Designing a nanobody against holo-[acyl-carrier-protein] synthase

The target, from Candidatus Omnitrophota: MNNILGIGIDALSIPRFSAAVEKNSKKFFKKIFTAEEIEHGKTKKIISTHMAGKFAGKEAVKKALPEGALIGLKWRDIEILNNKDGKPYVILHGRARKLKEKYKVSEIFISISHTDDTAIANAVVIGG

The starting nanobody: EVQLVESGGGLVQAGGSLRLSCVASGITIEFNELAWYRQPPGNERDWVATIFRDRTVYADSVKGRFTVSRDNAKNTLYLQMNSLEPEDTATYYCWDNVYEIWGQGTLVTVSS

Modelled complex:
Amino acid sequence: MNNILGIGIDALSIPRFSAAVEKNSKKFFKKIFTAEEIEHGKTKKIISTHMAGKFAGKEAVKKALPEGALIGLKWRDIEILNNKDGKPYVILHGRARKLKEKYKVSEIFISISHTDDTAIANAVVIGG
Amino acid sequence: EVQLVESGGGLVQAGGSLRLSCVASGITIEFNELAWYRQPPGNERDWVATIFRDRTVYADSVKGRFTVSRDNAKNTLYLQMNSLEPEDTATYYCWDNVYEIWGQGTLVTVSS
Repeated sequence: MNNILGIGIDALSIPRFSAAVEKNSKKFFKKIFTAEEIEHGKTKKIISTHMAGKFAGKEAVKKALPEGALIGLKWRDIEILNNKDGKPYVILHGRARKLKEKYKVSEIFISISHTDDTAIANAVVIGG
Repeated sequence: EVQLVESGGGLVQAGGSLRLSCVASGITIEFNELAWYRQPPGNERDWVATIFRDRTVYADSVKGRFTVSRDNAKNTLYLQMNSLEPEDTATYYCWDNVYEIWGQGTLVTVSS
């Protein structure tokens, strides 16, 4: 049975996100992103835009997951990678994976876009 | 050095109000999940409220009386406490989930 369990959207300032990454550097970046996400970001022409988009994506997924506003969901537990066509997809770990199992999530769809200074993402969680 | 420093605690009569501050240094907090906890005398540390971007969540015991907020320009987390009761007496701590660090705490005493 394929039902929409939740929808999430997030938008953020790319310049302000980039400034936060610069000021907080190693700890912030490694606490937010997995090693795989970081390596993929290094292949992009504009890494700050790419990583801001993934941060917005993680927020959108947290909003879309049932109980996703629970305290203790780690940012790294919502991993966003890209296939060969560049389309993003989501892998859940830790507590987020337990939410996926609890609510029998079958699919999480995500879309990420940006302007020069704003990253936006949405997420749709399917299951039931 | 990364630090969170709470302030604004003190003695207040029941029914009164206080505003706590948590100033962050060595980090910026705009994109972090931040929380207030409290530890009543002789008890364990209890969750009070969390703020994450545009969302706030409160413990049932404080909902409607406490408001968490932040000022990104001042790198400061706030807790506005209204209609205080003696059971709100505790040391209040701020917590940053990204860096997994605590402040040193600020004591709030509510007298009857």

The target's site includes a nonpolar patch formed by Leu12, Phe17, Ala20, Phe28 and Phe55, an acidic pair, Asp10 and Glu59, and a second nonpolar surface around Leu70, Ile71 and Trp75. Arg16 and several lysines add positive charge. All structures and binding effects here are computed, and none is measured.

Each variant makes substitutions in the template, meaning the best binder so far, and is compared with it.

1. Do p.Thr50Gln, p.Arg53Pro and p.Tyr99Arg sacrifice binding strength? In the binder's CDR2, Thr50 touches target Ile71, while Arg53 forms salt bridges with target Asp10 and Glu59 and hydrogen-bonds to the Ala11 backbone. Tyr99 in CDR3 lies against target Asn24, Lys27 and Phe28. Yes, predicted strength falls sharply. No reliable pose emerges. Proline cannot replace arginine's charge or hydrogen bonds, a plausible cause, though any of the three substitutions may contribute.

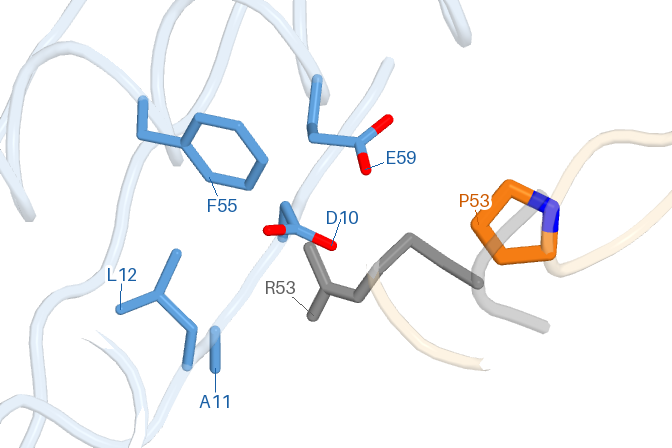
The p.Arg53Pro substitution, with the old side chain gray, the new one orange, and target residues including Asp10, Ala11 and Glu59 blue. The close-ups each come from a single predicted structure, whose polar contacts are dashed; the text follows the consensus of the predictions, so the two can differ.

2. Are p.Thr28Val, p.Arg55Ile and p.Tyr99Met bad news for binding? Binder Thr28, in CDR1, touches target Lys23 and hydrogen-bonds to Asn24. Binder Arg55 meets target Ala69, and binder Tyr99 adds to its packing a hydrogen bond to the target's Asn24 backbone. No, good news: predicted binding rises, and this variant becomes the template. Val28 keeps the backbone bond to target Asn24 and adds Ala20, Ile55 still meets target Ala69, and Met99 rests on target Lys27. Shedding a positive charge near a lysine-rich surface may help, but the effects cannot be separated.

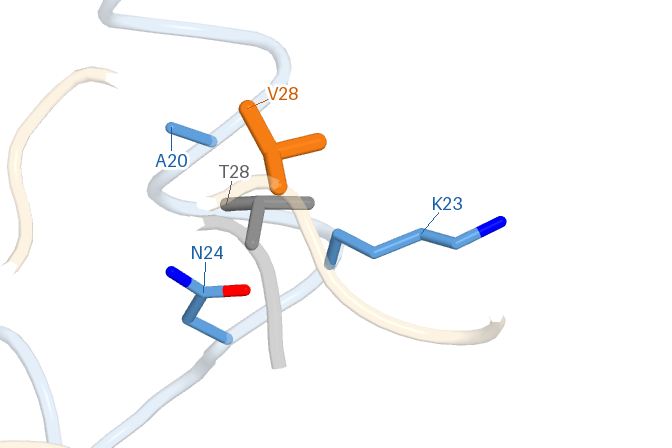
The p.Thr28Val substitution beside target Ala20, Lys23 and Asn24.

3. Would ordering p.Phe52Met give a better binder than the template? Here the CDR2 phenylalanine leans on target Trp75. Yes, a better binder is predicted, and Met52 is carried forward. It lies against target Lys62, while binder Asp54 gains a backbone hydrogen bond to target Glu59 and contact with Lys63, despite nearing the like-charged Asp10. A flexible side chain probably lets this loop settle better than a rigid ring does.

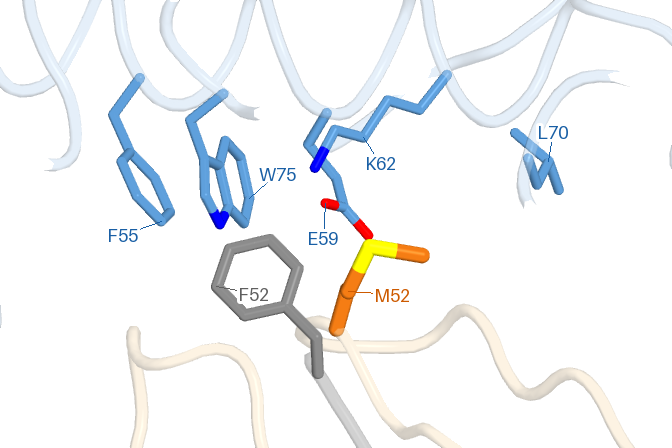
The p.Phe52Met substitution among target Glu59, Lys62 and Trp75.

4. What is the binding outcome of p.Val28Gln, p.Met52Arg and p.Val98Asn? Binder Val28 touches target Ala20 and Lys23, Met52 touches target Lys62, and Val98 in CDR3 touches target Phe28 and Lys31. Predicted binding is impaired, so the template stays. Gln28 loses target Lys23, and Asn98 instead contacts and hydrogen-bonds to target Trp75. Arg52 pairs with target Glu59 but sits close to the positive Lys62. Repulsion and lost nonpolar contact may outweigh the new polar bonds.

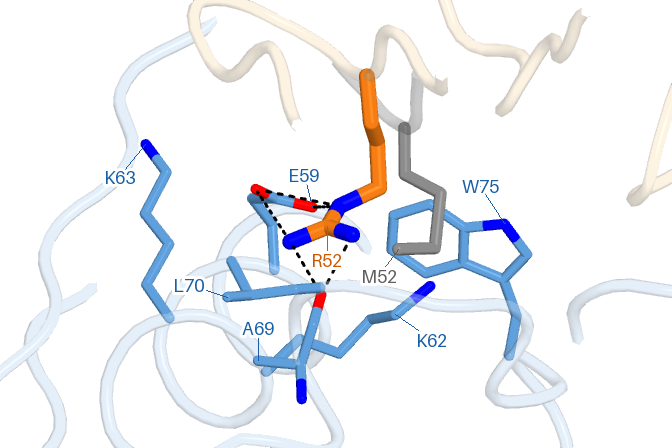
The p.Met52Arg substitution with target Glu59, Lys62, Lys63 and Trp75.

5. Do p.Phe31Asp, p.Val57Trp and p.Met99Tyr strengthen or weaken the complex? Phe31 in CDR1 nestles among target Leu12, Arg16, Phe17, Ala20, Phe28 and Phe55. Binder Val57 meets target Leu70 and Ile71, and binder Met99 meets target Asn24 and Lys27. They greatly weaken the modelled complex, and the binder can no longer be placed with confidence. The likeliest cause is a carboxylate replacing the ring in a nonpolar patch, although the bulky tryptophan could also interfere.

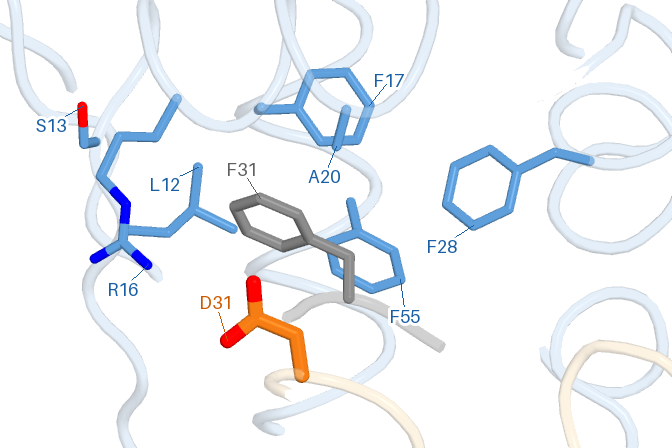
The p.Phe31Asp substitution with target Leu12, Phe17, Ala20, Phe28 and Phe55.

6. Is there any binding penalty from p.Gly26Asp? This CDR1 glycine only grazes target Lys23. None is predicted, and no bonus either, so glycine stays. Asp26 also just brushes the lysine, and binder Asp54 loses its backbone bond to target Glu59 and its packing against Lys63. Position 26 seems too peripheral for the opposite charges to pair usefully.

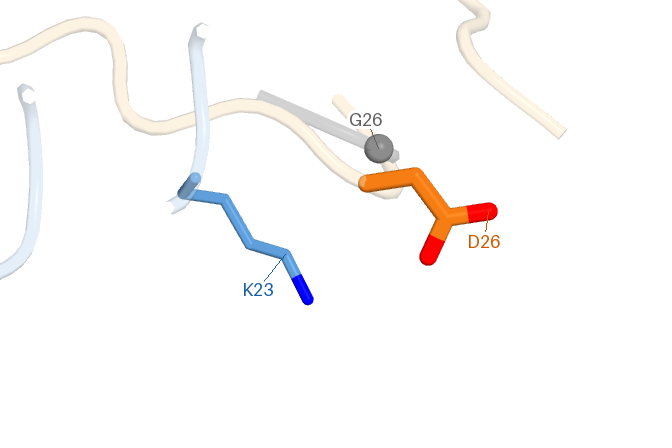
The p.Gly26Asp substitution near target Lys23.

7. Do p.Val28Leu, p.Glu30Asp and p.Glu100Val cost binding strength? Binder Val28 rests on target Ala20 and Lys23, while binder Glu30 and Glu100 form salt bridges with target Arg16 and Lys31, respectively. No, predicted strength is about the same, and the template is unchanged. Leu28 also reaches target Ala19, Asp30 keeps its bridge, and Val100 makes no lasting contact. Either the bridge to target Lys31 is worth little, or added packing offsets its loss.

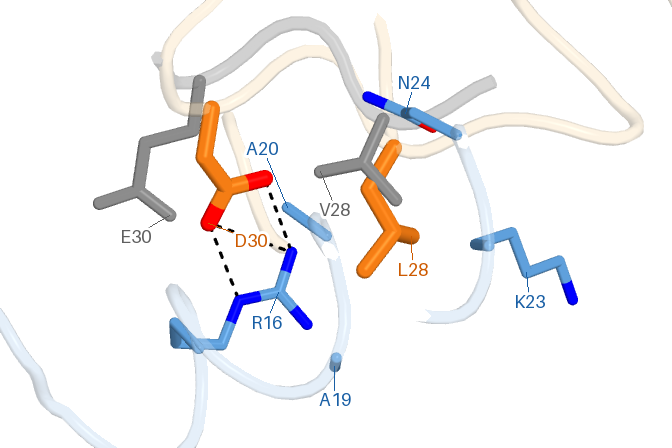
The p.Val28Leu and p.Glu30Asp substitutions beside target Arg16, Ala19, Ala20 and Lys23.

8. Are p.Val28Tyr, p.Ile55Val and p.Val57Tyr bad news for binding? Binder Val28 contacts target Ala20 and Lys23. In CDR2, Ile55 now contacts target Glu59, Lys62 and Lys63, and Val57 contacts target Leu70 and Ile71. No, predicted binding rises, and all three enter the template. Tyr28 lies along target Lys23 and Asn24, Val55 keeps target Lys63, and Tyr57 spans target Glu67, Leu70 and Ile71. Binder Glu33 also gains a salt bridge to target Lys62 and a hydrogen bond to Trp75. The broad rings plausibly cover more surface, though this variant does not isolate their effects.

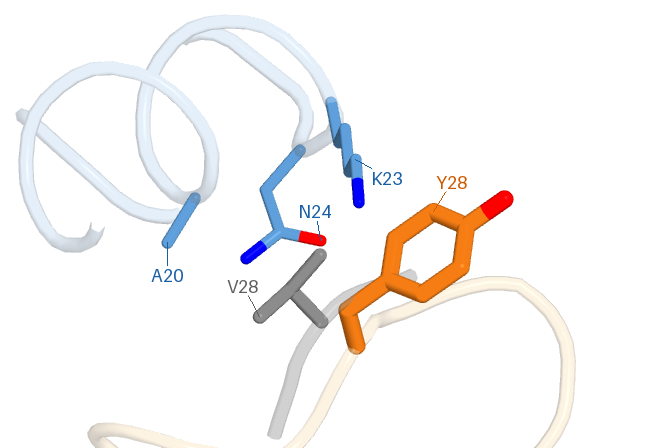
The p.Val28Tyr substitution beside target Ala20, Lys23 and Asn24.

9. Would p.Tyr28Pro, p.Phe31Met and p.Arg53Lys give a better binder? Binder Tyr28 lines target Lys23 and Asn24, Phe31 occupies the nonpolar patch, and Arg53 holds the target's acidic pair and Ala11 backbone. No, a worse binder is expected. Pro28 touches target Ala20 but loses the backbone bond to Asn24, and Met31 keeps most of the patch but loses target Arg16. Lys53 retains both salt bridges without the bond to target Ala11. Preserving charge and nonpolar character may not suffice when hydrogen bonds and shape are lost.

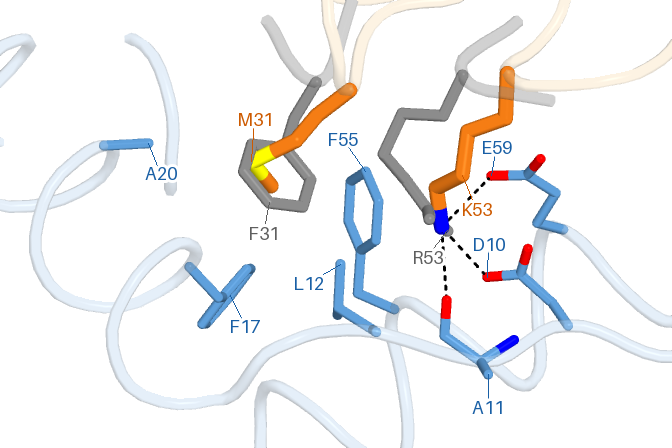
The p.Phe31Met and p.Arg53Lys substitutions with target Asp10, Leu12, Phe17, Phe55 and Glu59.

10. How does binding fare with p.Glu30Asp, p.Asn97Gly and p.Glu100Ser? Binder Glu30 pairs with target Arg16. In CDR3, Asn97 touches target Gly72 and hydrogen-bonds to the Leu73 backbone, while Glu100 bridges target Lys31 and Lys74. Predicted binding is severely impaired. Asp30 keeps its bridge, Gly97 makes a backbone bond to target Lys31, and Ser100 finds no stable partner. The pose shifts, and binder Glu33 loses target Lys62 and Trp75. Variant 7 tolerates Asp30 and the removal of Glu100, which casts suspicion on Gly97, albeit across different templates.

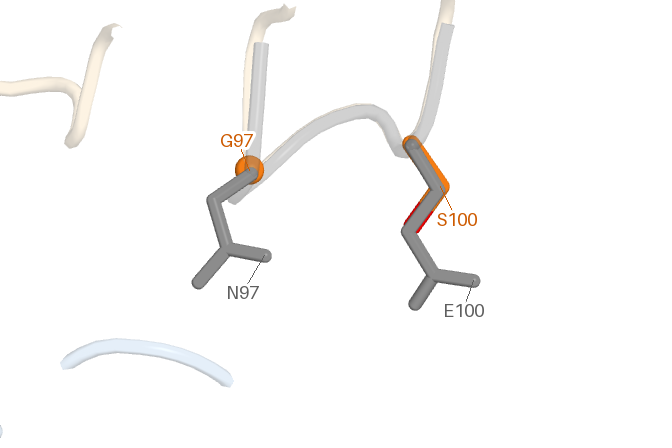
The p.Asn97Gly and p.Glu100Ser substitutions, with the old binder overlaid on the new pose and no target residue near enough to draw.

11. Do p.Ile27Leu, p.Phe31Val and p.Glu33Phe strengthen or weaken the complex? All lie in CDR1, where Ile27 touches target Asn24, Phe31 covers the nonpolar patch, and Glu33 bonds to target Lys62 and Trp75. They weaken the predicted complex greatly. Leu27 scarcely reaches target Asn24, and Val31 meets target Ala20, Phe28 and Phe55 but loses Leu12, Arg16 and Phe17. Phe33 touches target Ala69 and Trp75 without the polar bonds. An underfilled patch and a missing salt bridge are both likely costs.

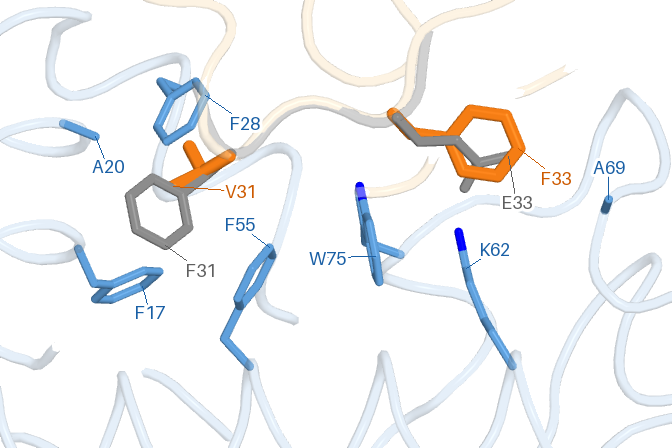
The p.Phe31Val and p.Glu33Phe substitutions with target Phe17, Phe55, Lys62 and Trp75.

12. Is there any penalty from p.Tyr28Val, p.Tyr57Val and p.Met99Phe? Binder Tyr28 meets target Lys23 and Asn24, Tyr57 meets target Glu67, Leu70 and Ile71, and Met99 meets target Lys27 and Phe28. Yes, a large binding penalty is computed. Val28 keeps its backbone bond but packs only against target Lys23, and Val57 retains only target Glu67. Phe99 adds target Asn24, while binder Glu100 loses its bridge to target Lys31. Losing the tyrosines' coverage probably hurts, and a ring at 99 may also disturb CDR3.

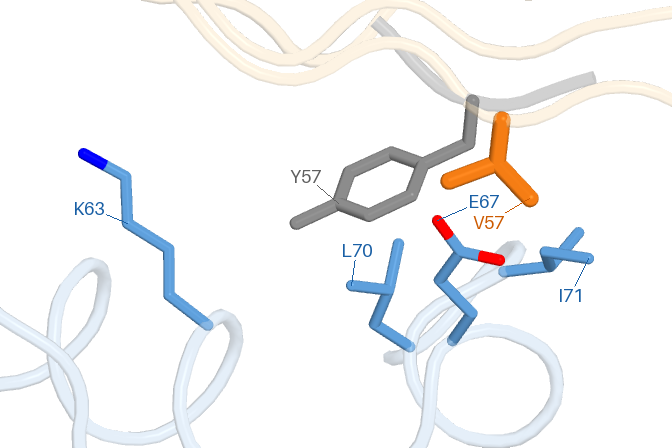
The p.Tyr57Val substitution beside target Glu67, Leu70 and Ile71.

13. Do p.Asn32Ser, p.Arg53Glu and p.Tyr57Met sacrifice binding strength? Binder Asn32 only skims target Phe28, Arg53 bridges target Asp10 and Glu59, and Tyr57 covers target Glu67, Leu70 and Ile71. Yes, predicted strength drops. Ser32 remains marginal, Met57 loses target Ile71, and Glu53 puts a negative charge beside the acidic pair. That switch from attraction to repulsion is the most natural explanation, though Met57 may share the cost.

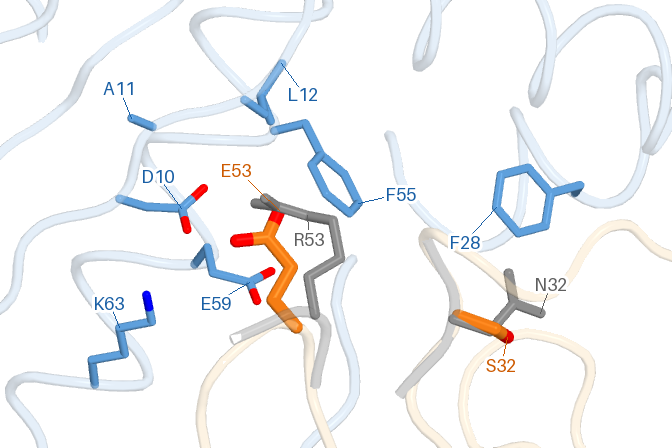
The p.Arg53Glu and p.Asn32Ser substitutions with target Asp10, Phe28 and Glu59.

14. Is p.Tyr57Asn bad news for binding? The binder's ring lies across target Glu67, Leu70 and Ile71. Yes, predicted binding suffers. Asn57 touches target Leu70 and hydrogen-bonds to the Ala69 backbone. The pose moves, separating framework Trp47 from target Ile71 and breaking binder Glu33's bonds to target Lys62 and Trp75. This lone substitution suggests that the ring helps seat the whole binder in a way a small amide cannot.

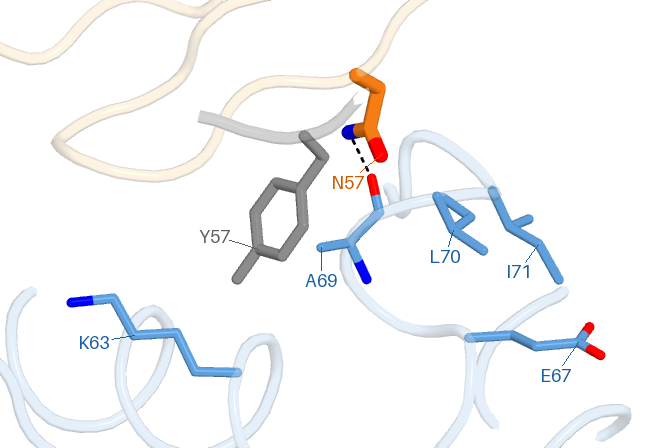
The p.Tyr57Asn substitution beside target Glu67, Ala69, Leu70 and Ile71.

15. Would ordering p.Glu30Ile give a better binder? This CDR1 glutamate forms a salt bridge with target Arg16. No, a roughly equivalent binder is predicted, and the template stays. Ile30 only brushes target Ala20, and binder Met52 loses contact with target Lys62 and Trp75. The bridge appears dispensable, though the contacts do not explain why these losses cost so little.

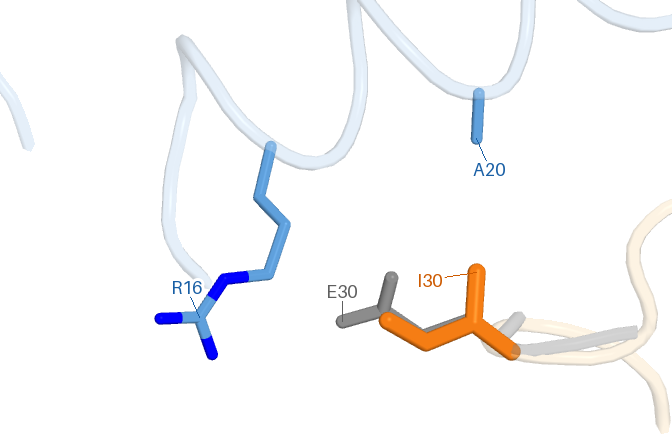
The p.Glu30Ile substitution near target Arg16 and Ala20.

16. What is the binding outcome of p.Tyr28Trp, p.Phe31Gln and p.Tyr57Leu? Binder Tyr28 rests on target Lys23 and Asn24, Phe31 on the nonpolar patch, and Tyr57 on target Glu67, Leu70 and Ile71. Predicted binding is heavily impaired. Trp28 keeps target Lys23 and the backbone bond, Leu57 meets target Ala69 and Leu70, and Gln31 hardly engages the patch. Binder Arg53 also loses its bond to target Ala11. The polar residue at 31 is the leading suspect, but it does not change alone.

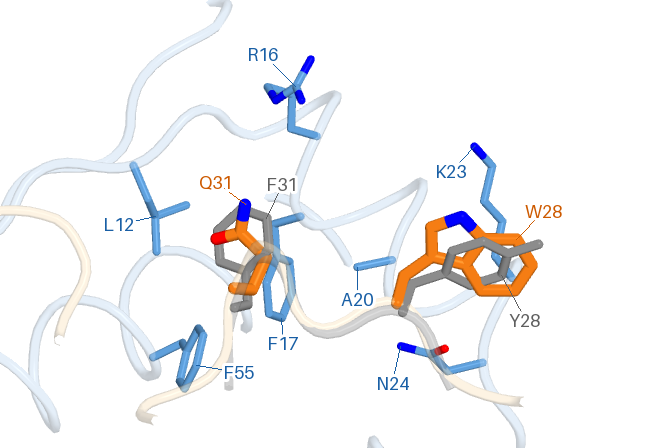
The p.Phe31Gln and p.Tyr28Trp substitutions with target Leu12, Phe17, Lys23, Asn24 and Phe55.

The best design overall is variant 8, which differs from the start by p.Thr28Tyr, p.Phe52Met, p.Arg55Val, p.Val57Tyr and p.Tyr99Met. It is predicted to bind far better than the starting nanobody, through a confidently modelled interface.

Its sequence: EVQLVESGGGLVQAGGSLRLSCVASGIYIEFNELAWYRQPPGNERDWVATIMRDVTYYADSVKGRFTVSRDNAKNTLYLQMNSLEPEDTATYYCWDNVMEIWGQGTLVTVSS

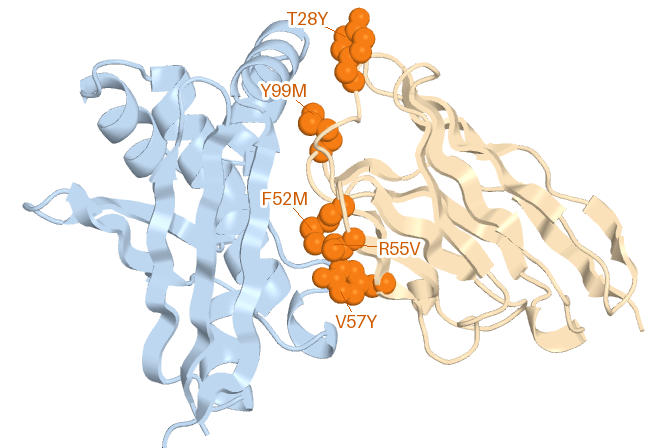
The final complex, with the target pale blue, the binder pale orange, and side chains that differ from the start as orange spheres.

Against this target, the predictions favor a binder with Phe31 on the nonpolar patch and Arg53 joining the target's acidic pair and Ala11 backbone. Every variant replacing either fares worse, although always with other substitutions present. Single substitutions support flexible methionine over phenylalanine at binder position 52, and tyrosine over asparagine at 57, across target Leu70 and Ile71.

Grouped substitutions give less direct support to binder Tyr28 with its backbone bond, nonpolar Val55, Val98 and Met99, and the polar bonds of Glu33 and Asn97. Binder positions 26 and 30 tolerate the changes tried singly. The predictions argue against small or polar residues at 31 and 57, proline at 28 or 53, and like charges beside the target's Asp10, Glu59 or Lys62, though binder Asp54 is accommodated near the acidic pair while it bridges target Lys63.